# A Nanobody Against a HIT Family Protein, Edit by Edit

The target is a HIT family protein from Flavobacteriaceae.

Target, numbered sequentially from its first residue: MLQNCRRRQFFGFSNLNPNAKGHTLCIPKQEINKIFDINDDLYLGLMAFAKKIAIALEKSVPCKRIGMAVIGLEVPHAHVHLIPLNEMNEMRFENKVTLTPEEFLALVATIQGNL

Starting nanobody, the first parent sequence, also numbered sequentially: QVQLAESGGGLVQPGGSLRLSCSASGGFFLGYVMGWYRQAPGKQRELVASIQKLLGGTTNYADSVKGRFTISRDNVEKRVYLEMNNLKPEDTAVYYCNALNLLENYWGQGTQVTVSS

Folding the sequences together gives this model.
């Protein structure tokens, strides 16, 4: 369950500038710059959290699968991208889609309901 | 837990300007999409603007406020601002600060903005 002690160490949130509808970020609450500098317990916890969010995403957004990536060159805070995929272009960060504010809020509510 | 407190509302003439401020305490400020919502008498609460820190501080605006309102955030002081210019009577509402992620949704108590000639 996302409510146990390890899950309180992480945030998941939908990206306002998404590659695809449902593009989600998972981050540790502790501010750590590079993902591979985090200790093993936090790293494993973040991956388990990201998997939990990805399962909810797959129920929430029509897609072939959920893609996962860690990059981190633009923002100095470790984060995991979860992107609903139908085509490889959706893993290209120069490709963006636009959601209206209403669409964004509805998407968040749907994902929350599947957690 | 996150606690949100709004300030800066008031009475202003059409064409005027106001700056709303929201202070956030508790919780991890960077982990939220921060937003301003408003609710006019007899209407439902609606999103005005939102801002997300990661990936360059992306912003979204309602069509009715684009070009007139600007949302910004100060991640050091844990504050969110709404600069409101060229205010119109239809902007009259209670404005609420919001902090949102996939697990949590927090609201402030609201601040009244009245635009009246």
């Amino acid at each position: 369950m996302l409510q146990n002690c390890r899950r309180r160490q992480f945030f998941g949130f939908s990206n306002l500038n998404p590659n695809a509808k449902g593009h989600t970020l998972c981050i540790p609450k502790q501010e750590i710059n590079k993902i591979f500098d985090i200790n093993d317990d936090l790293y494993l916890g973040l991956m388990a959290f990201a998997k939990k969010i990805a399962i909810a995403l797959e129920k929430s957004v029509p897609c072939k699968r959920i893609g996962m990536a860690v990059i981190g060159l633009e923002v100095p805070h470790a984060h995991v991208h979860l992107i609903p995929l139908n085509e490889m272009n959706e893993m290209r960060f120069e490709n963006k889609v636009t959601l209206t504010p209403e669409e964004f809020l509805a998407l968040v509510a749907t994902i929350q309901g599947n957690l | 837990q996150v606690q949100l407190a709004e300030s800066g509302g008031g009475l202003v003439q059409p064409g005027g300007s106001l700056r709303l401020s929201c202070s956030a305490s508790g919780g991890f400020f960077l982990g939220y999409v921060m937003g301003w919502y408003r609710q006019a008498p007899g209407k439902q609460r609606e999103l005005v603007a939102s801002i997300q820190k990661l990936l360059g501080g992306t912003t979204n605006y309602a069509d009715s406020v684009k070009g007139r309102f600007t949302i910004s955030r100060d991640n050091v002081e844990k504050r969110v601002y709404l600069e409101m210019n060229n205010l119109k009577p239809e902007d009259t509402a209670v404005y609420y600060c919001n902090a949102l992620n996939l697990l949590e949704n927090y609201w402030g108590q609201g601040t009244q903005v009245t635009v009246s000639s």

The structures are modelled, and every statement about binding rests on how a structure prediction model scores the interface, not on a measurement.

## I51E

Q: Ile51 sits in CDR2, the nanobody's second binding loop, and makes only slight contact with the target's Leu16. What happens when this greasy side chain becomes a negatively charged Glu?

A: Predicted affinity stays about the same, so the parent sequence is unchanged. Glu51 still just grazes the target's Leu16, while nearby Leu54 of the binder loses its contacts with the target's Ile27 and Val75. Position 51 probably tolerates the charge because its side chain takes so little part in the interface.

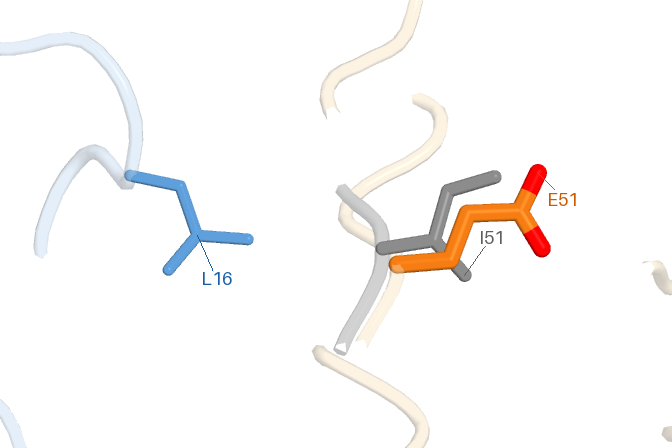
Close-up of I51E, with the old side chain in gray, the new one in orange and the target's Leu16 in blue. Each close-up shows one of several predicted models, with close polar atoms joined by dashes; some don't hold up in repeat predictions, and the text doesn't count them.

## N101F

Q: Asn101 lies in CDR3, the third binding loop, where its backbone hydrogen-bonds to the target's Gln112. What does a large aromatic Phe do here?

A: Predicted affinity falls sharply, and Asn101 stays. The model does not place the variant reliably against the target, so no new contacts can be read. Phe is much bulkier than Asn, and a likely reason is that this spot lacks room for it.

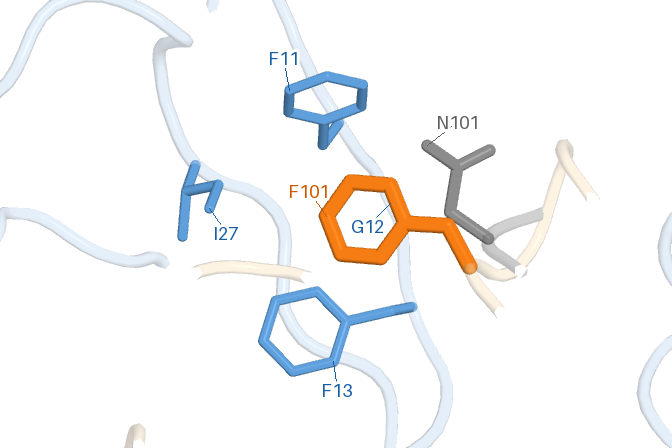
Close-up of N101F, with the target's Phe11, Gly12, Phe13 and Ile27 drawn.

## L102I

Q: Leu102, next along CDR3, shares a backbone-to-backbone hydrogen bond with the target's Gly12. Its side chain lies against the target's Gly12, Phe13, Val108 and Ile111. Can Ile, equally greasy and equal in size, take its place?

A: Predicted affinity decreases, and the parent sequence keeps Leu102. The variant's placement is uncertain, so the loss cannot be traced to a particular contact. Since size and greasiness are matched, the different branching of the side chain is the likeliest cause.

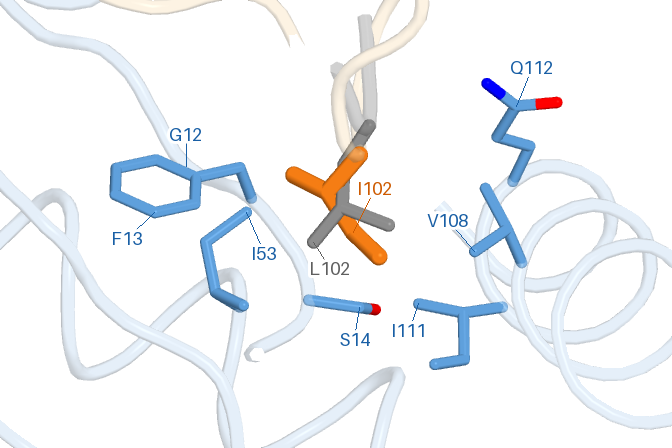
Close-up of L102I, with the target's Gly12, Phe13, Ser14, Ile53, Val108, Ile111 and Gln112 drawn.

## G31K + S50R

Q: Two positions change together. Gly31 in CDR1 lightly touches the target's Phe11, Phe13 and Ile27, and Ser50 in CDR2 lightly touches the target's Leu16. How does the design respond to a positive charge at both?

A: There is a large drop in predicted affinity, and neither edit is kept. The model settles on no dependable position for Lys31 or Arg50. Long charged side chains are probably a poor match for these mostly greasy neighbors, but the pair does not show which edit does the harm.

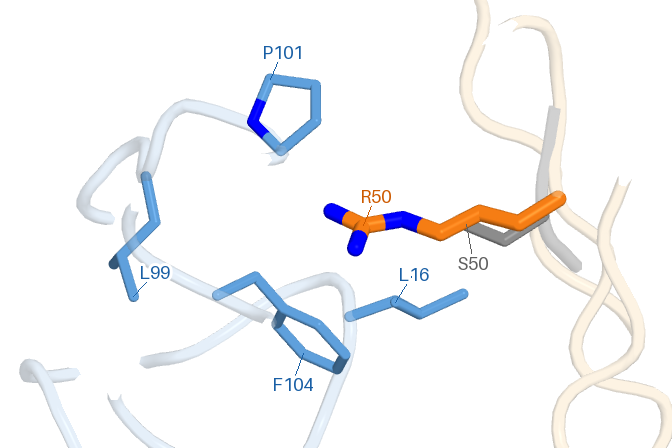
Close-up of S50R, with the target's Leu16, Leu99, Pro101 and Phe104 drawn.

## L102K

Q: Leu102 returns, still set among the target's Gly12, Phe13, Val108 and Ile111 and still hydrogen-bonded through its backbone to Gly12. What if it becomes a positively charged Lys?

A: Predicted affinity falls by a large margin, further than a plain decrease, and Leu102 remains. Again the variant has no reliable placement. Burying a charge among greasy target residues is costly, which probably explains the result.

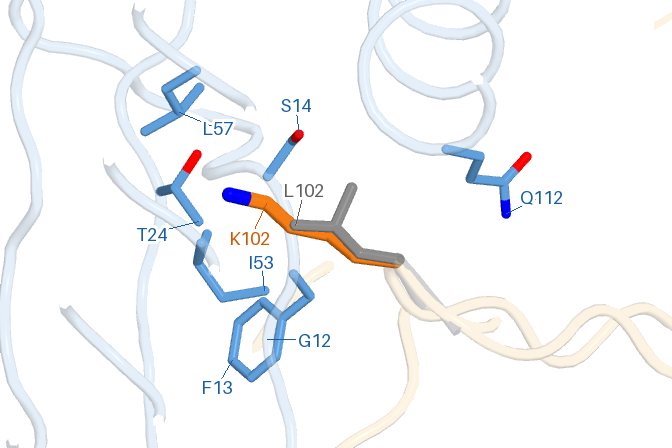
Close-up of L102K, laid onto the earlier design's pose, with the target's Gly12, Phe13, Ser14, Thr24, Ile53, Leu57 and Gln112 drawn.

## Q52S + N101I

Q: Gln52 in CDR2 uses its side chain to hydrogen-bond to the backbone of the target's Ser14 and Leu16, and it also rests against Phe13, Asn15 and Leu16. Asn101 in CDR3 has its backbone bond to the target's Gln112. What follows when the first becomes a short Ser and the second a greasy Ile?

A: Predicted affinity drops steeply, and both edits are discarded. Neither new residue is positioned with confidence. Ser may be too short to replace what Gln52 does, and Ile may be unwelcome at 101, but the two effects cannot be separated here.

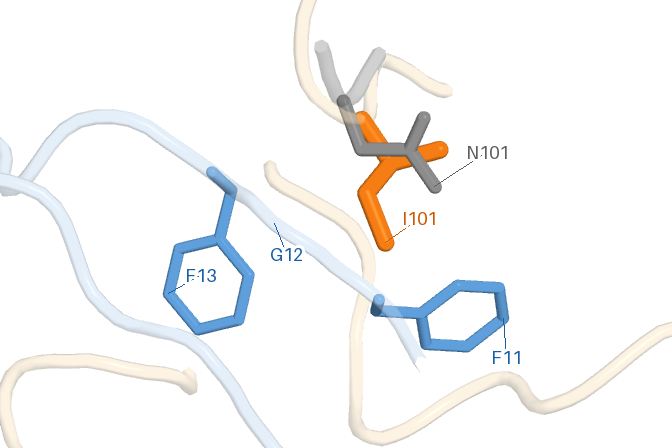
Close-up of N101I, laid onto the earlier design's pose, with the target's Phe11, Gly12 and Phe13 drawn.

## S50L

Q: Ser50 in CDR2 is small and polar, with only a slight touch on the target's Leu16. What does a greasy Leu do at this position?

A: Predicted affinity increases, and Leu50 joins the parent sequence. It now lies against the target's Leu16, Pro101 and Phe104. Around it, the binder's Val33 shifts from the target's Leu16 to Phe104, and the side chain of Asn60 gains a hydrogen bond to the backbone of the target's Leu99, along with contact with Pro101. The likely gain is a larger greasy surface meeting greasy target residues.

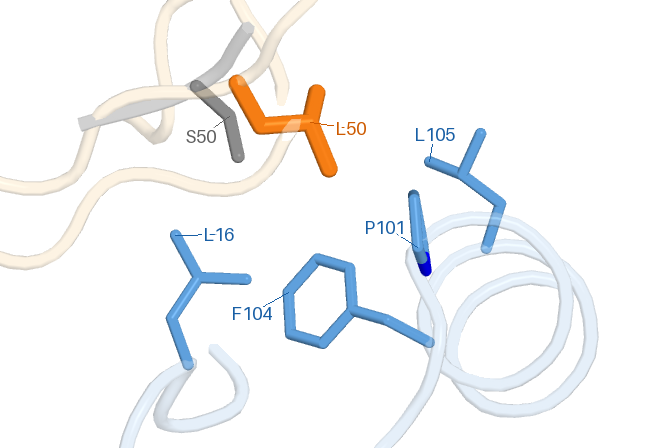
Close-up of S50L, with the target's Leu16, Pro101, Phe104 and Leu105 drawn.

## V33L

Q: In the parent sequence with Leu50, Val33 of CDR1 sits against the target's Phe104. Does a slightly larger Leu change the picture?

A: Hardly: predicted affinity is about level, and Val33 stays. Leu33 meets the same Phe104, while the binder's Leu50 loses Pro101 and its Leu102 loses Val108. One greasy side chain replaces another, which probably accounts for the small effect.

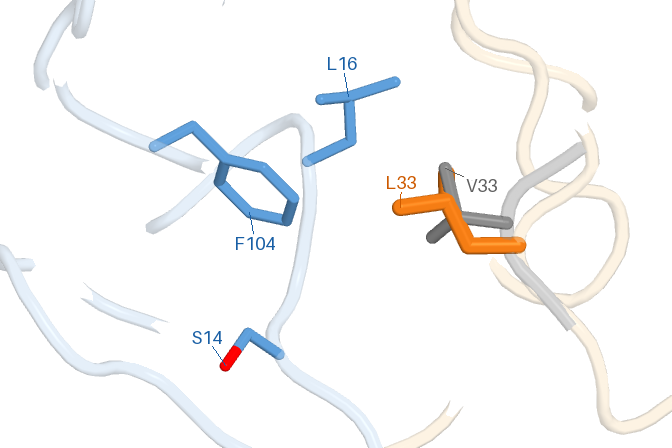
Close-up of V33L, with the target's Ser14, Leu16 and Phe104 drawn.

## L55H

Q: Leu55, in CDR2, rests against the target's Leu25 and His81. What if it becomes His, which is more polar?

A: No clear change in predicted affinity appears, and the parent sequence keeps Leu55. His55 gives up both contacts and only skims the target's Glu74 and Val75. The contacts at 55 probably contribute little in this setting.

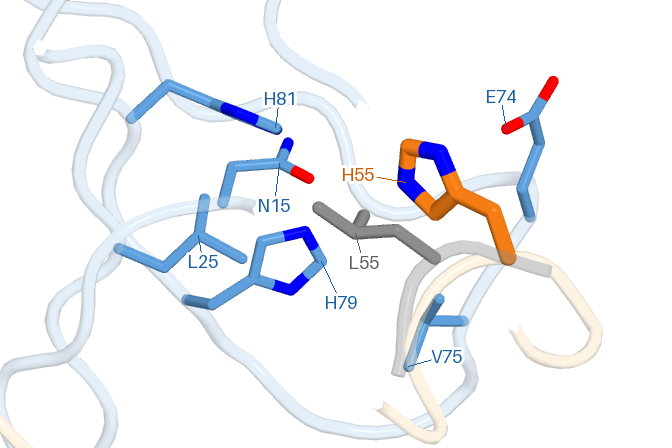
Close-up of L55H, with the target's Asn15, Leu25, Glu74, Val75, His79 and His81 drawn.

## N101S

Q: Asn101 in CDR3 still offers its backbone bond to the target's Gln112. What does the smaller, still polar Ser do in its place?

A: Predicted affinity rises, and Ser101 is carried forward with Leu50. The backbone bond to Gln112 survives, and both Ser101 and the binder's Tyr32 now rest against the target's Phe13. Some contacts disappear: Leu50 with Phe104, Gln52 with Asn15, and Leu54 with Phe13. A small side chain probably suits a tight spot here, in keeping with the poor result for Phe.

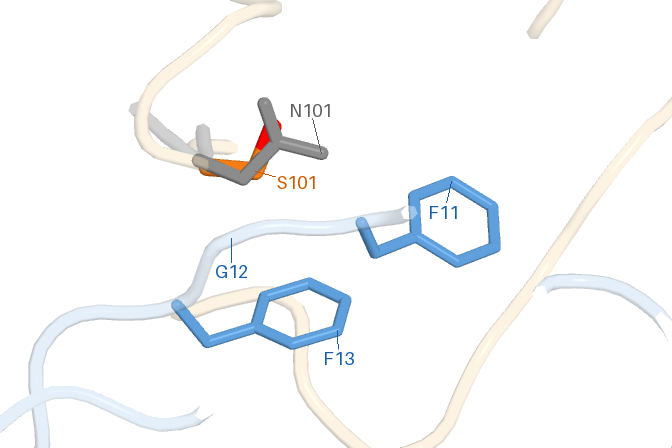
Close-up of N101S, with the target's Phe11, Gly12 and Phe13 drawn.

## E104D

Q: The binder's Glu104, in CDR3, has slight contact with the target's Phe11 and Gln112. Is Asp, with the same charge but a shorter side chain, an equal substitute?

A: Predicted affinity decreases, so Glu104 stays. Asp104 keeps only its light touch on Gln112. Elsewhere, Tyr32 loses the target's Phe13, and Ser101 moves from Phe13 to Phe11. The shorter reach may matter, though contacts this slight explain the drop only in part.

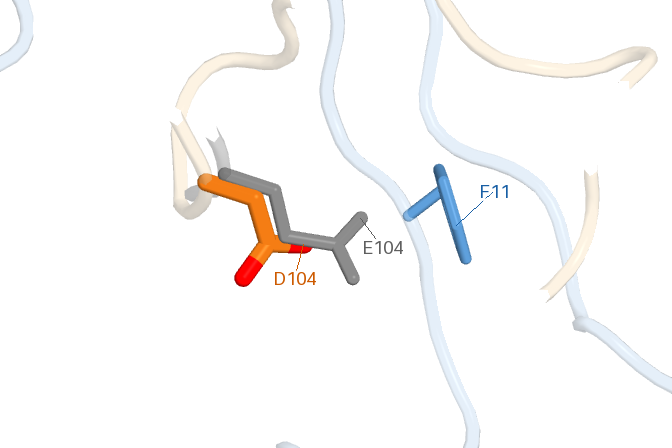
Close-up of E104D, with the target's Phe11 drawn.

## F28W

Q: Phe28 in CDR1 has no steady contact with the target in the current parent sequence. What does the larger aromatic Trp bring?

A: Predicted affinity falls, and Phe28 remains. Trp28 finds no steady target contact either, so the contacts leave the result unexplained.

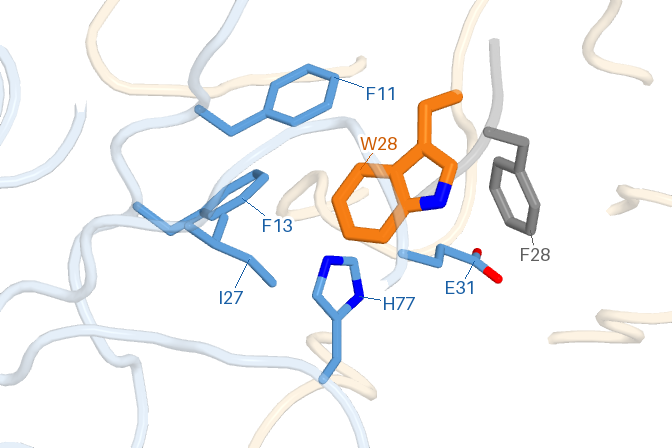
Close-up of F28W, with the target's Phe11, Phe13, Ile27, Glu31 and His77 drawn.

## L30F + L55G

Q: Leu30 in CDR1 has no steady target contact, while Leu55 in CDR2 lies against the target's Leu25 and Val75. What is the combined effect of an aromatic Phe at 30 and a Gly, with no side chain to speak of, at 55?

A: Predicted affinity goes down, and neither edit is retained. Phe30 does gain the target's Ile27, Val75 and His77, but Gly55 only grazes Asn15 and Asn17. Tyr32 and Ser101 also lose the target's Phe13. The new aromatic contacts apparently do not make up for the losses, and the pair leaves open which edit is responsible.

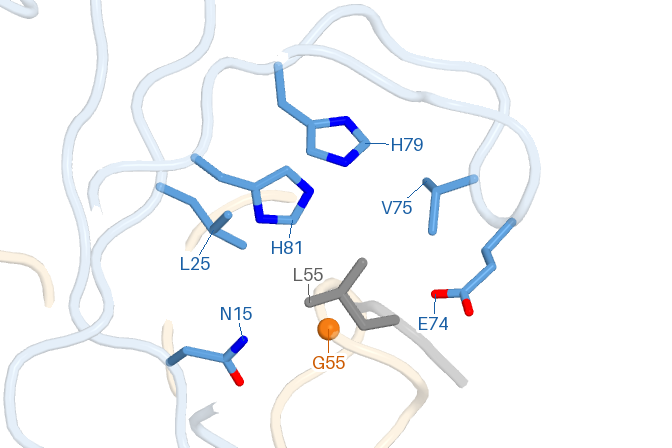
Close-up of L55G, with the target's Asn15, Leu25, Glu74, Val75, His79 and His81 drawn.

## V33L + E104L

Q: Val33 sits against the target's Phe104, and the binder's own Glu104 lightly touches the target's Phe11 and Gln112. What happens when both become Leu?

A: Predicted affinity falls heavily, and the parent sequence stands. Leu33 keeps Phe104, whereas Leu104 keeps only a faint touch on Gln112. Tyr32 and Ser101 again lose Phe13. V33L alone makes little difference in an earlier parent sequence, so suspicion falls on losing the charge at 104, but E104L is never tested alone.

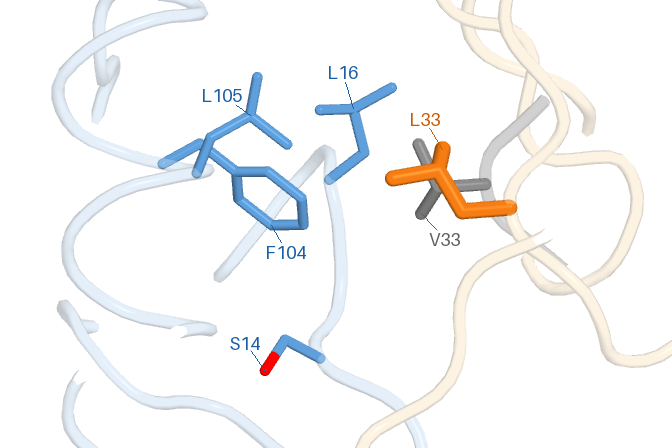
Close-up of V33L, with the target's Ser14, Leu16, Phe104 and Leu105 drawn.

## G31A + G57I

Q: Gly31 in CDR1 barely meets the target's Phe13, and Gly57 in CDR2 has no steady target contact. What do a small Ala at 31 and a larger greasy Ile at 57 do together?

A: Predicted affinity increases, and both edits enter the parent sequence. Ala31 now rests against Phe13, while Ile57 still has no steady contact. The binder's Phe29 gains the target's Phe13 and Ile27, and Leu54 gains Asn15 but loses Val75; Leu55 loses Leu25. Ala's small greasy surface may help beside Phe13, but the share owed to each edit is unknown.

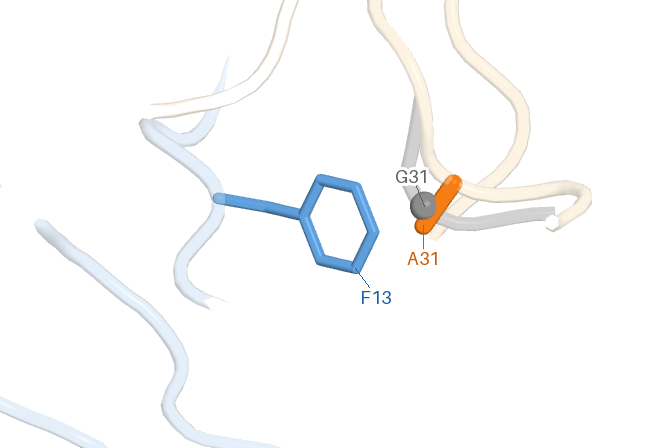
Close-up of G31A, with the target's Phe13 drawn.

## Q52N

Q: Gln52's side chain still hydrogen-bonds to the backbone of the target's Ser14 and Leu16, and rests against Leu16. Can Asn, with the same amide group on a shorter side chain, do this job?

A: Predicted affinity falls sharply, and Gln52 is kept. Asn52 still lies against Leu16, but both hydrogen bonds are gone. Phe28 picks up the target's Phe11, Ile27 and His77 as Phe29 loses Phe11, Phe13 and Ile27. Asn is probably too short to keep the bonds.

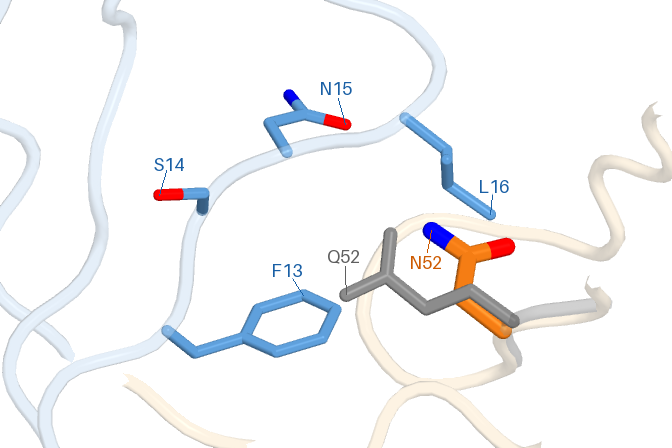
Close-up of Q52N, with the target's Phe13, Ser14, Asn15 and Leu16 drawn.

## The Final Design

The best design overall is the last parent sequence, carrying G31A + S50L + G57I + N101S. Its predicted affinity is far higher than that of the starting nanobody.

Final nanobody: QVQLAESGGGLVQPGGSLRLSCSASGGFFLAYVMGWYRQAPGKQRELVALIQKLLGITTNYADSVKGRFTISRDNVEKRVYLEMNNLKPEDTAVYYCNALSLLENYWGQGTQVTVSS

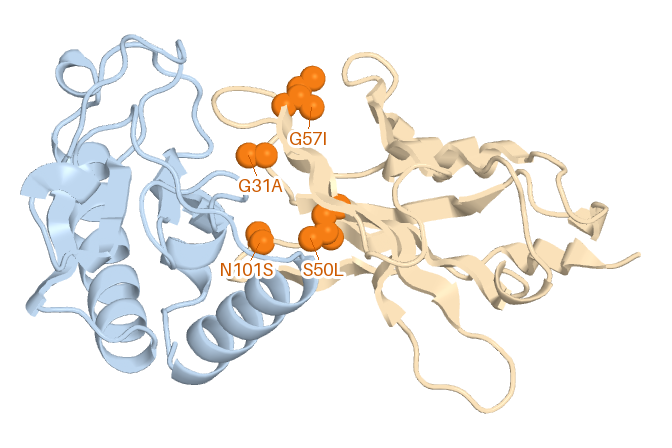
The whole final complex, with the target in pale blue, the binder in pale orange and the side chains that differ from the start as orange spheres.

## What This Target Wants From a Binder

The predictions favor a greasy CDR2 residue at 50, where Leu meets the target's Leu16, Pro101 and Leu105 in the final model. Position 52 favors Gln, long enough and polar enough to hydrogen-bond to the backbone of Ser14 and Leu16. The shorter Asn does poorly alone, as does Ser when paired with another edit.

In CDR3, position 101 favors a small polar residue. Ser does better than Asn, while bulky Phe does badly, as does Ile in a pair. Leu is the best of the residues tried at 102, beside the target's Gly12 and Ile111; Ile is worse and charged Lys worse still. Glu is favored at 104, though its contacts are too slight to say firmly why.

In CDR1, Ala at 31 looks promising beside the target's Phe13, but it arrives together with Ile57. Positions 33, 51 and 55 appear more forgiving: Leu, Glu and His respectively change little when tried alone.

The predictions advise against long charged side chains facing the target's greasy patches, bulk at 101, and shortening Gln52. A new contact is not enough by itself, as Phe30 shows: what it displaces or accompanies counts too.